Side-chain changes in a minibinder against ribosomal protein uL6

The target is the large ribosomal subunit protein uL6 alpha-beta domain-containing protein from Magnoliopsida.

Target sequence: MSIEAKYFRFLKIVGVGFKARAEAGGRMLFLKLGYSHEVELTVPPAVRVFCFKPNIVCCTGIHLQRVAQFAASVRSCKPPEVYKGKGILYLDEVVKKKPGKKSK

Starting binder sequence: SVDERRARSFKLLLRLLVRAGGNRALRTILKIIPEVAEDWSAKNQKKLLKLLRKYYKKFKGRNKEIARKIKKQIKTVKRLYREKAAQ

This is the structural model for those sequences.
């Protein structure tokens, strides 16, 4: 299979026990995000996903809008929260954290 | 094994990014090398070093910023390799 890839989106999953796996040659993505169920995403034909580690996902393809849309849908499954920064974020995204405790 | 598939996938994507020429994505993949490669086998870390040195030579006369970032990651992966080999 020749993979032609022009556009890339990198995602990082932050949180204890949170992880991703790619199946079916990058056509299915499964996410453990602390819900009672595992989140299952079907990867559209113009996009392929790679998991370099359980917490790092790359979406790639030759169609910018399709790659960006799928990456955004993955991030929306668990957007980063402001206290501990848990969730799915783009690798170049900065999440401003709020102080978690009043004590010093 | 899963670790071998992940290492192959990363090296494939690095090659694709170098070919595609997008500097932002290339900077991103170079930045995550320590986190991705830290638990690879020494064999796969050595293969990554070989690939990074090849790309350093490619960018050295073309893009000093990218070449500098590659050189930084060569140093990092050398350290990871030495630590793994000492185990």
């Amino acid at each position: 299979m020749s993979i032609e890839a022009k556009y890339f989106r990198f995602l990082k999953i932050v949180g204890v026990g949170f992880k991703a796996r790619a199946e079916a040659g990058g056509r299915m993505l499964f996410l453990k995000l602390g819900y009672s169920h595992e989140v299952e995403l079907t990867v559209p034909p113009a996009v392929r996903v790679f998991c370099f580690k359980p917490n790092i996902v790359c979406c790639t393809g030759i169609h910018l809008q399709r790659v960006a849309q799928f990456a955004a849908s993955v991030r929306s499954c668990k957007p980063p929260e402001v206290y501990k920064g848990k969730g799915i974020l783009y690798l170049d995204e900065v999440v401003k954290k709020k102080p978690g405790k009043k004590s010093k | 094994s899963v670790d071998e598939r992940r290492a192959r996938s990363f090296k494939l994507l690095l090659r694709l990014l170098v070919r595609a020429g997008g500097n932002r994505a290339l900077r991103t993949i170079l930045k995550i090398i320590p986190e991705v490669a830290e638990d690879w086998s020494a064999k796969n870390q050595k293969k990554l070093l070989k690939l990074l040195r090849k790309y350093y030579k490619k960018f050295k006369g073309r893009n000093k910023e990218i070449a500098r970032k590659i050189k930084k990651q060569i140093k990092t992966v050398k350290r990871l390799y030495r630590e793994k080999a000492a185990q």

All structures and binding effects described here are computed predictions, not measurements.

Would you expect changing binder leucine 16 to lysine to destabilise the complex?

Result: No, predicted stability stays about the same. Leu16, in the first helix, only grazes target Ile3, Ala5 and Phe8, while lysine hydrogen bonds to the Ile3 backbone. There seems to be little packing to lose at this stage. The starting binder remains the template, the best design so far, from which each variant is made.

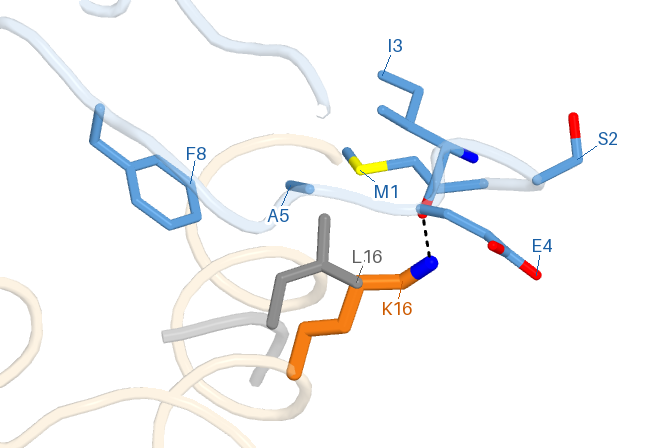
Leucine 16 to lysine near target Ile3, Ala5 and Phe8, with the old side chain gray, the new one orange and target residues blue. Throughout, dashed lines are the polar contacts of just the one model drawn; only those that persist from model to model count as bonds in the text.

Briefly, what does threonine 28 to valine do to binding?

Result: It has no clear predicted effect, and the template keeps threonine. Both side chains reach from the second helix to target Phe10 and Leu91. They are similar in shape, so the threonine hydroxyl probably contributes little.

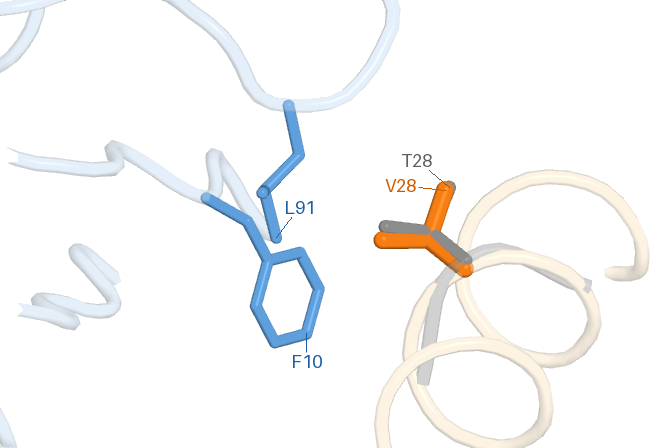
Threonine 28 to valine beside target Phe10 and Leu91.

How does arginine 6 to methionine alter the interaction with the target?

Result: The predicted interaction is greatly diminished, so arginine stays. Arg6, early in the first helix, lies against target Phe52, Lys53 and Pro54. With methionine, the binder cannot be placed reliably on the target. Arginine's length or charged tip may help position this end of the helix.

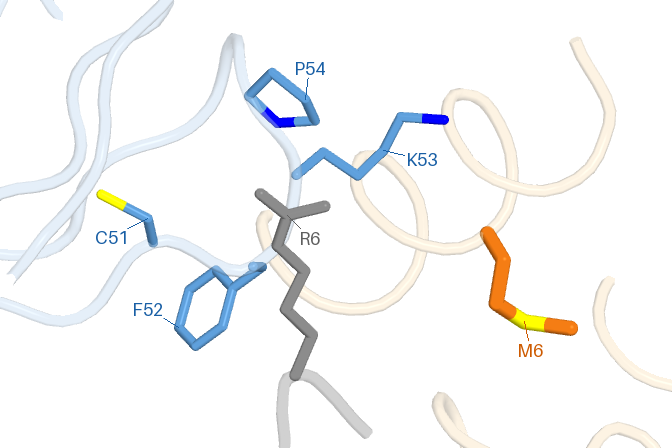
Arginine 6 to methionine near target Phe52, Lys53 and Pro54, with the variant laid onto the template's pose.

Would you expect phenylalanine 10 to tryptophan, in the binder's first helix, to destabilise the complex?

Result: Yes, the complex is likely destabilised, and the change is dropped. Either ring meets target Phe52, but with tryptophan, binder Ile32 leaves target Phe10 and binder Glu35 loses its hydrogen bond to target Asn55. The larger ring may disturb the neighbouring helix.

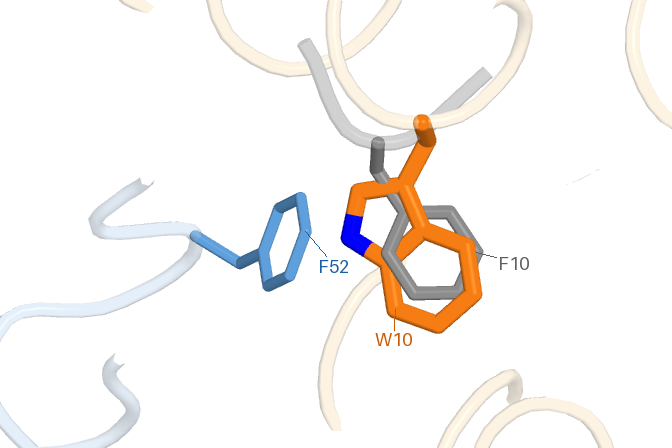
Binder phenylalanine 10 to tryptophan against target Phe52.

In brief, how does leucine 17 to alanine affect binding?

Result: It improves predicted binding, and this variant becomes the template. Leu17, in the first helix, contacts target Phe8 and Phe10, whereas alanine reaches only Phe8. Binder Leu16 now settles against target Ala5 and Phe8, and binder Val36 against target Lys53, although binder Ile32 loses packing and Glu35 a salt bridge. Removing bulk may let the first helix sit more comfortably.

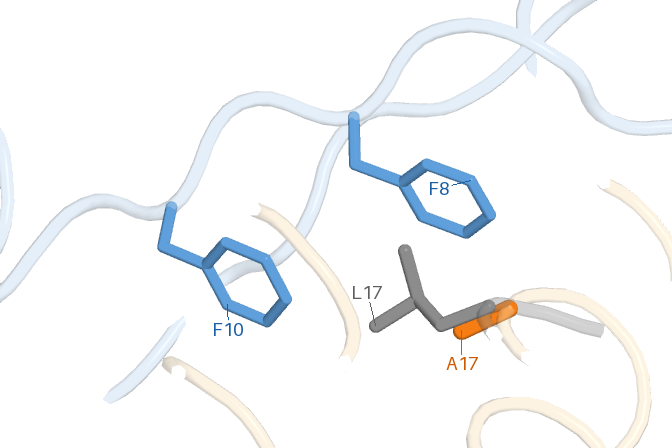
Leucine 17 to alanine beside target Phe8 and Phe10.

How does serine 9 to leucine alter the interaction?

Result: The modelled interaction is diminished, and serine is retained. Ser9, in the first helix, hardly reaches target Phe50. Leucine packs against that ring, but binder Leu16 loses target Phe8, and binder Glu35 and Val36 stop packing against target Lys53. The new hydrophobic contact seems to come at the expense of the wider fit.

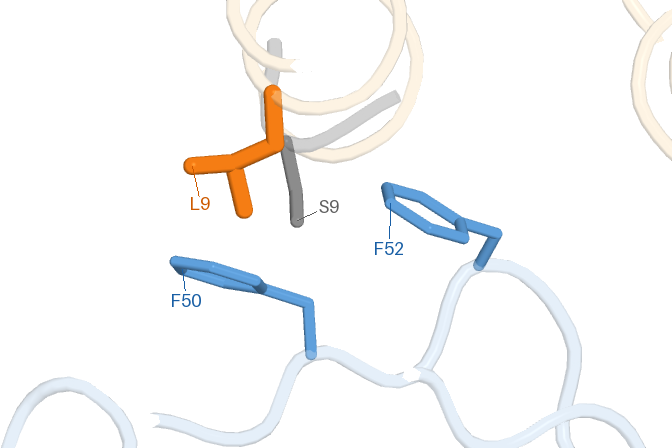
Serine 9 to leucine near target Phe50 and Phe52.

Would you expect alanine 25 to phenylalanine to destabilise the complex?

Result: Yes, it is predicted to be less stable, so the template keeps alanine. Both residues touch target Phe8 from the second helix, but with phenylalanine present, binder Leu16 and Ala17 lose their contacts with that ring. Despite gains further along the second helix, the added bulk probably crowds these neighbours away.

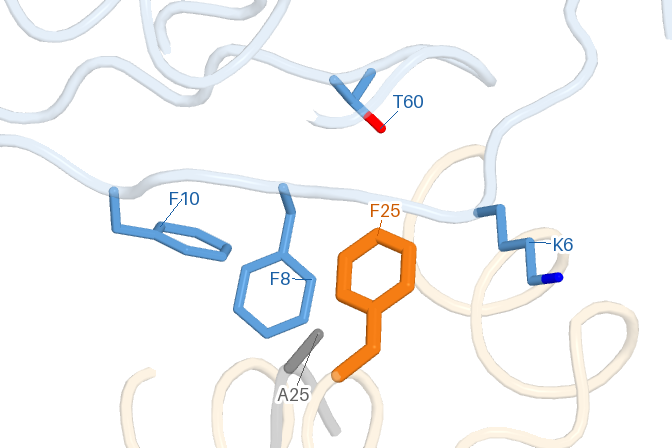
Alanine 25 to phenylalanine among target Lys6, Phe8, Phe10 and Thr60.

Briefly, what does alanine 17 to valine do to binding?

Result: It improves computed binding, and Val17 is carried into the new template. Valine still contacts target Phe8, while binder Ile32 regains target Phe10 and binder Glu35 recovers its salt bridge to target Lys12, though it loses a backbone hydrogen bond to target Lys53. Intermediate in size, valine plausibly fills space that alanine leaves empty without the crowding of leucine.

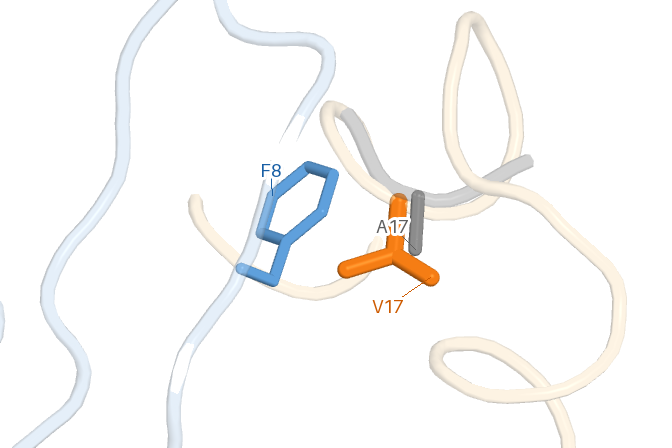
Alanine 17 to valine against target Phe8.

How does leucine 16 to glutamine alter the interaction?

Result: The interaction is predicted to weaken, so leucine stays. In this template Leu16 spans target Ile3, Phe8 and Phe50. Glutamine keeps only Phe8, and binder Arg6 loses its packing against target Phe52 and Pro54. A polar amide probably suits this hydrophobic patch poorly. The earlier tolerance of lysine may reflect a template in which Leu16 is scarcely engaged.

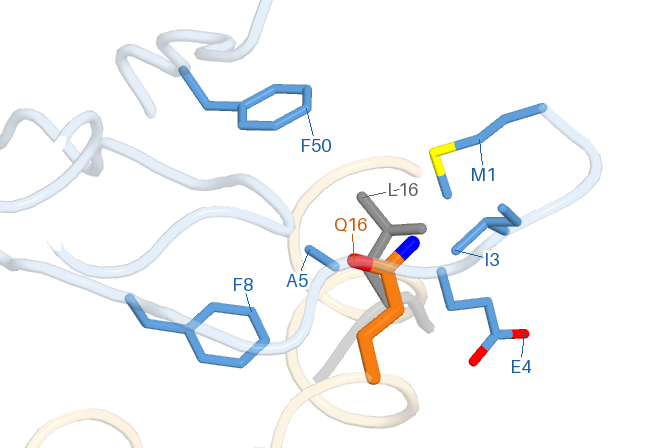
Leucine 16 to glutamine near target Ile3, Phe8 and Phe50.

Would you expect threonine 28 to tyrosine to destabilise the complex?

Result: No, stability likely stays about the same, and the template is unchanged. Threonine here touches target Phe10, and tyrosine extends to target Leu91 as well. However, binder Ile29 and Ile32 lose target Phe10, and the salt bridge to target Lys12 disappears. The gains and losses may cancel.

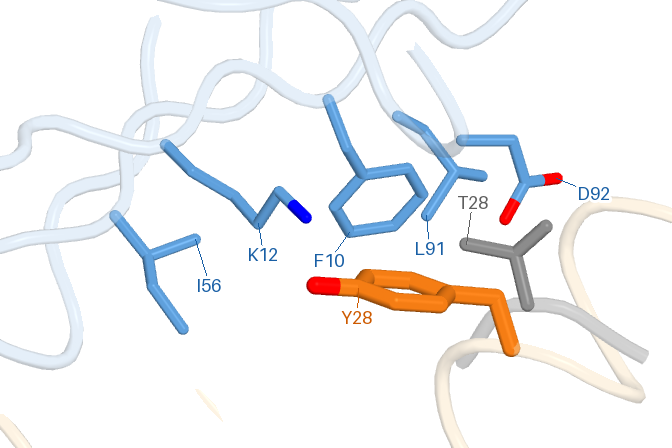
Threonine 28 to tyrosine near target Phe10, Lys12 and Leu91.

In short, what does serine 9 to alanine mean for binding?

Result: No real effect is predicted, and serine remains. Serine brushes target Phe50, Cys51 and Phe52, while alanine brushes only Phe50. Taken with the leucine variant, this suggests that small size matters more here than the hydroxyl.

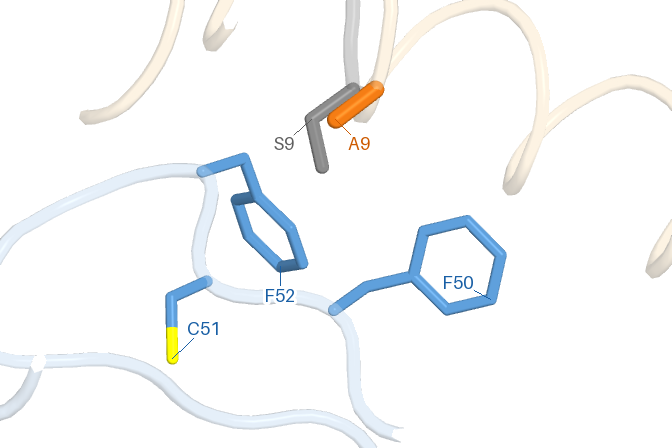
Serine 9 to alanine beside target Phe50, Cys51 and Phe52.

How does glycine 22 to asparagine alter the interaction?

Result: The predicted interaction is enhanced, and Asn22 joins Val17 in the template. Gly22, in the loop between the first two helices, makes no lasting target contact. Asparagine hydrogen bonds to the backbone of target Lys6 and rests against target Phe8, which binder Ala20 now also touches. An amide pairs well with exposed strand backbone, and this anchor appears to outweigh losses elsewhere, including the salt bridge from binder Asp39 to target Lys53.

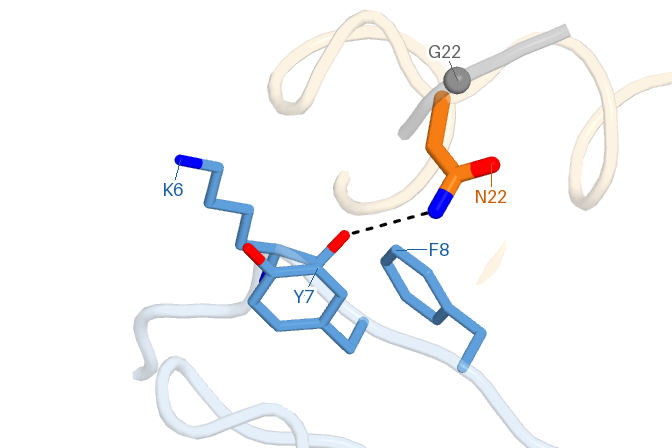
Glycine 22 to asparagine alongside target Lys6, Tyr7 and Phe8.

Would you expect isoleucine 29 to phenylalanine to destabilise the complex?

Result: No, modelled stability is much the same, and the change is not kept. Ile29, in the second helix, only skims target Phe10, whereas phenylalanine meets target Phe8, Phe10 and Phe52. Binder Leu13 meanwhile loses the first two of those rings, so the newcomer may largely take over existing packing.

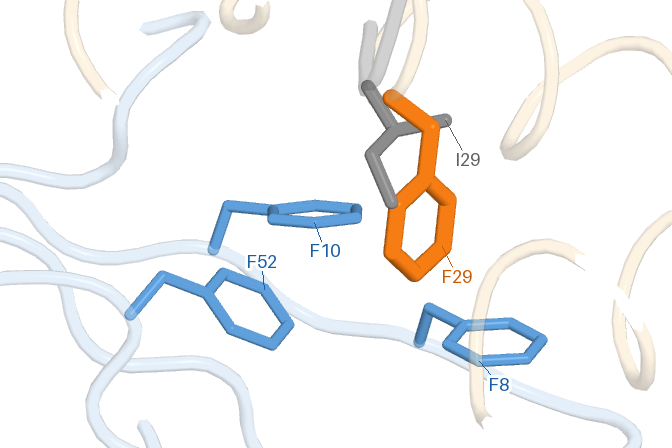
Isoleucine 29 to phenylalanine among target Phe8, Phe10 and Phe52.

Briefly, how does leucine 12 to methionine affect binding?

Result: Predicted binding is essentially unaffected, and leucine stays. Both side chains reach from the first helix to target Phe50, with no contacts changing elsewhere. Flexible methionine appears to cover the ring as adequately as branched leucine.

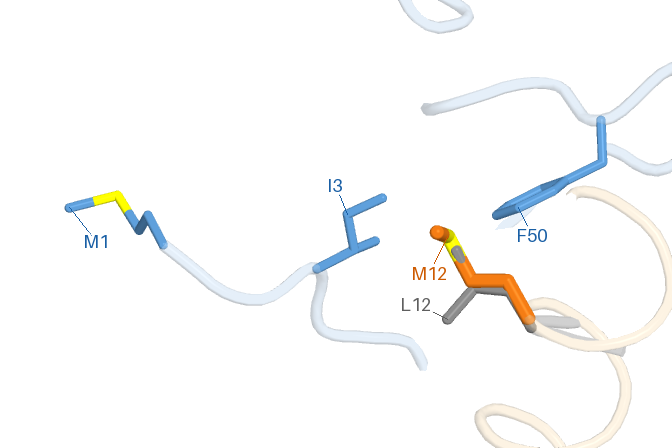
Leucine 12 to methionine near target Met1, Ile3 and Phe50.

How does threonine 28 to isoleucine alter the interaction?

Result: It leaves the computed interaction about the same, so the template stands. Isoleucine lies against target Phe10 just as threonine does. As with valine and tyrosine, extra hydrophobic surface at this position brings no evident advantage.

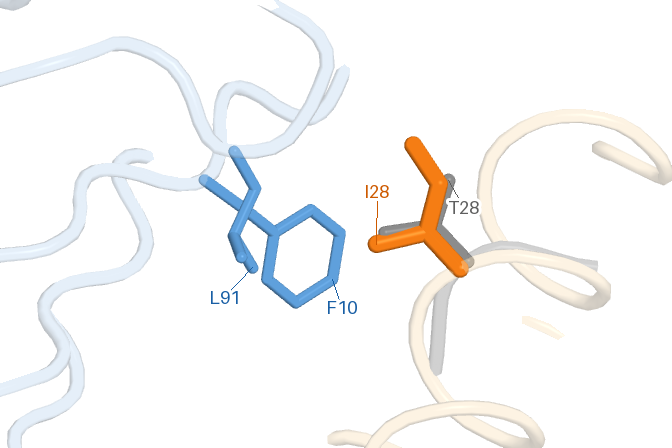
Threonine 28 to isoleucine beside target Phe10 and Leu91.

Would you expect leucine 16 to tryptophan to destabilise the complex?

Result: Yes, the complex is likely destabilised, and leucine is kept. Tryptophan retains target Ile3, Phe8 and Phe50 and adds Ala5, while binder Arg19 gains a salt bridge to target Glu4. Yet binder Leu12, Ile32 and Val36 lose target Phe50, Phe52 and Lys53, respectively. The large ring may shift the binder away from its other supports.

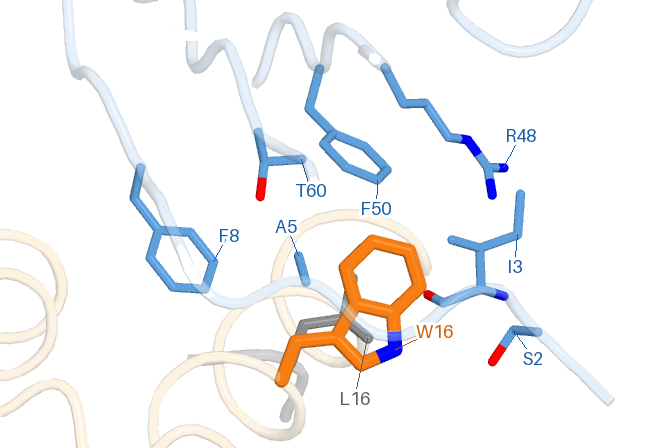
Leucine 16 to tryptophan among target Ile3, Ala5, Phe8 and Phe50.

In brief, what does valine 17 to alanine do to binding?

Result: It severely impairs predicted binding, so valine stays. Alanine still touches target Phe8, but binder Leu16 and Ala20 both lose that ring, and Leu16 also loses target Phe50. New contacts elsewhere do not appear to compensate. This agrees with the earlier comparison of the two residues and suggests that valine helps seat its neighbours.

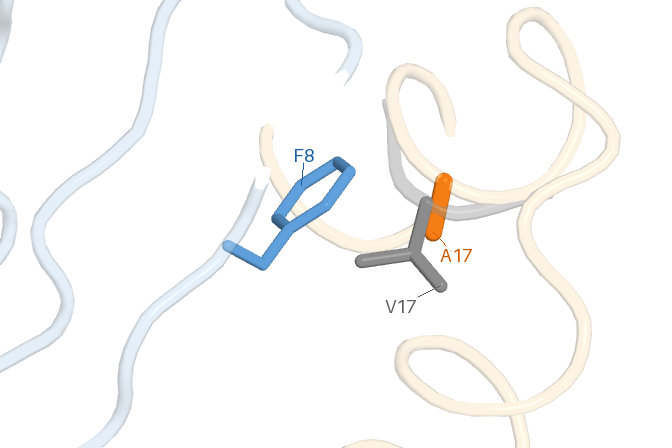
Valine 17 to alanine against target Phe8.

How does leucine 12 to alanine alter the interaction?

Result: The predicted interaction is largely unaltered, and the template keeps leucine. Alanine gives up most of the contact with target Phe50, and the salt bridge to target Lys12 is lost, while binder Leu16 gains target Glu4 and Ala5. Packing from position 12 seems dispensable or easily offset.

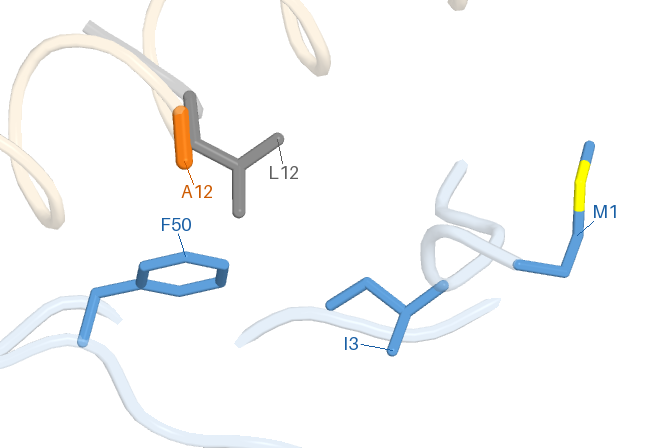
Leucine 12 to alanine near target Met1, Ile3 and Phe50.

The best design overall is the variant carrying leucine 17 to valine and glycine 22 to asparagine. It is predicted to bind far better than the start, and its interface is modelled with confidence.

Final binder sequence: SVDERRARSFKLLLRLVVRAGNNRALRTILKIIPEVAEDWSAKNQKKLLKLLRKYYKKFKGRNKEIARKIKKQIKTVKRLYREKAAQ

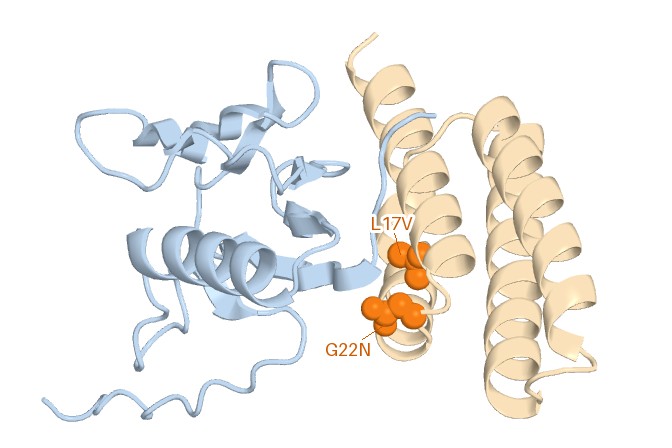
The final complex, with the target pale blue, the binder pale orange and the side chains that differ from the start as orange spheres.

What does this target want from a binder? The predictions favor closely fitted hydrophobic side chains over the target's aromatic patch of Phe8, Phe10, Phe50 and Phe52. Binder Leu13 touches all of these rings and target Cys58, though no variant tests it. Around target Phe8, the preferred binder residues are leucine at 16, valine at 17, a small alanine at 25 and asparagine at 22, whose amide can reach the target backbone.

Around target Phe52, the predictions favor keeping binder Arg6 and Phe10. Binder Ile32 and Val36 add packing there, and binder Glu35 pairs with target Lys12, though these too are untested. Binder position 9 does best with a small residue, while positions 12, 28 and 29 accept the changes tried without benefit.

The changes to avoid in the binder, by these predictions, are methionine at 6, glutamine at 16, alanine or leucine at 17, and added bulk at 9, 10, 16 or 25. On this surface, a larger side chain often gains a local contact while costing its neighbours theirs.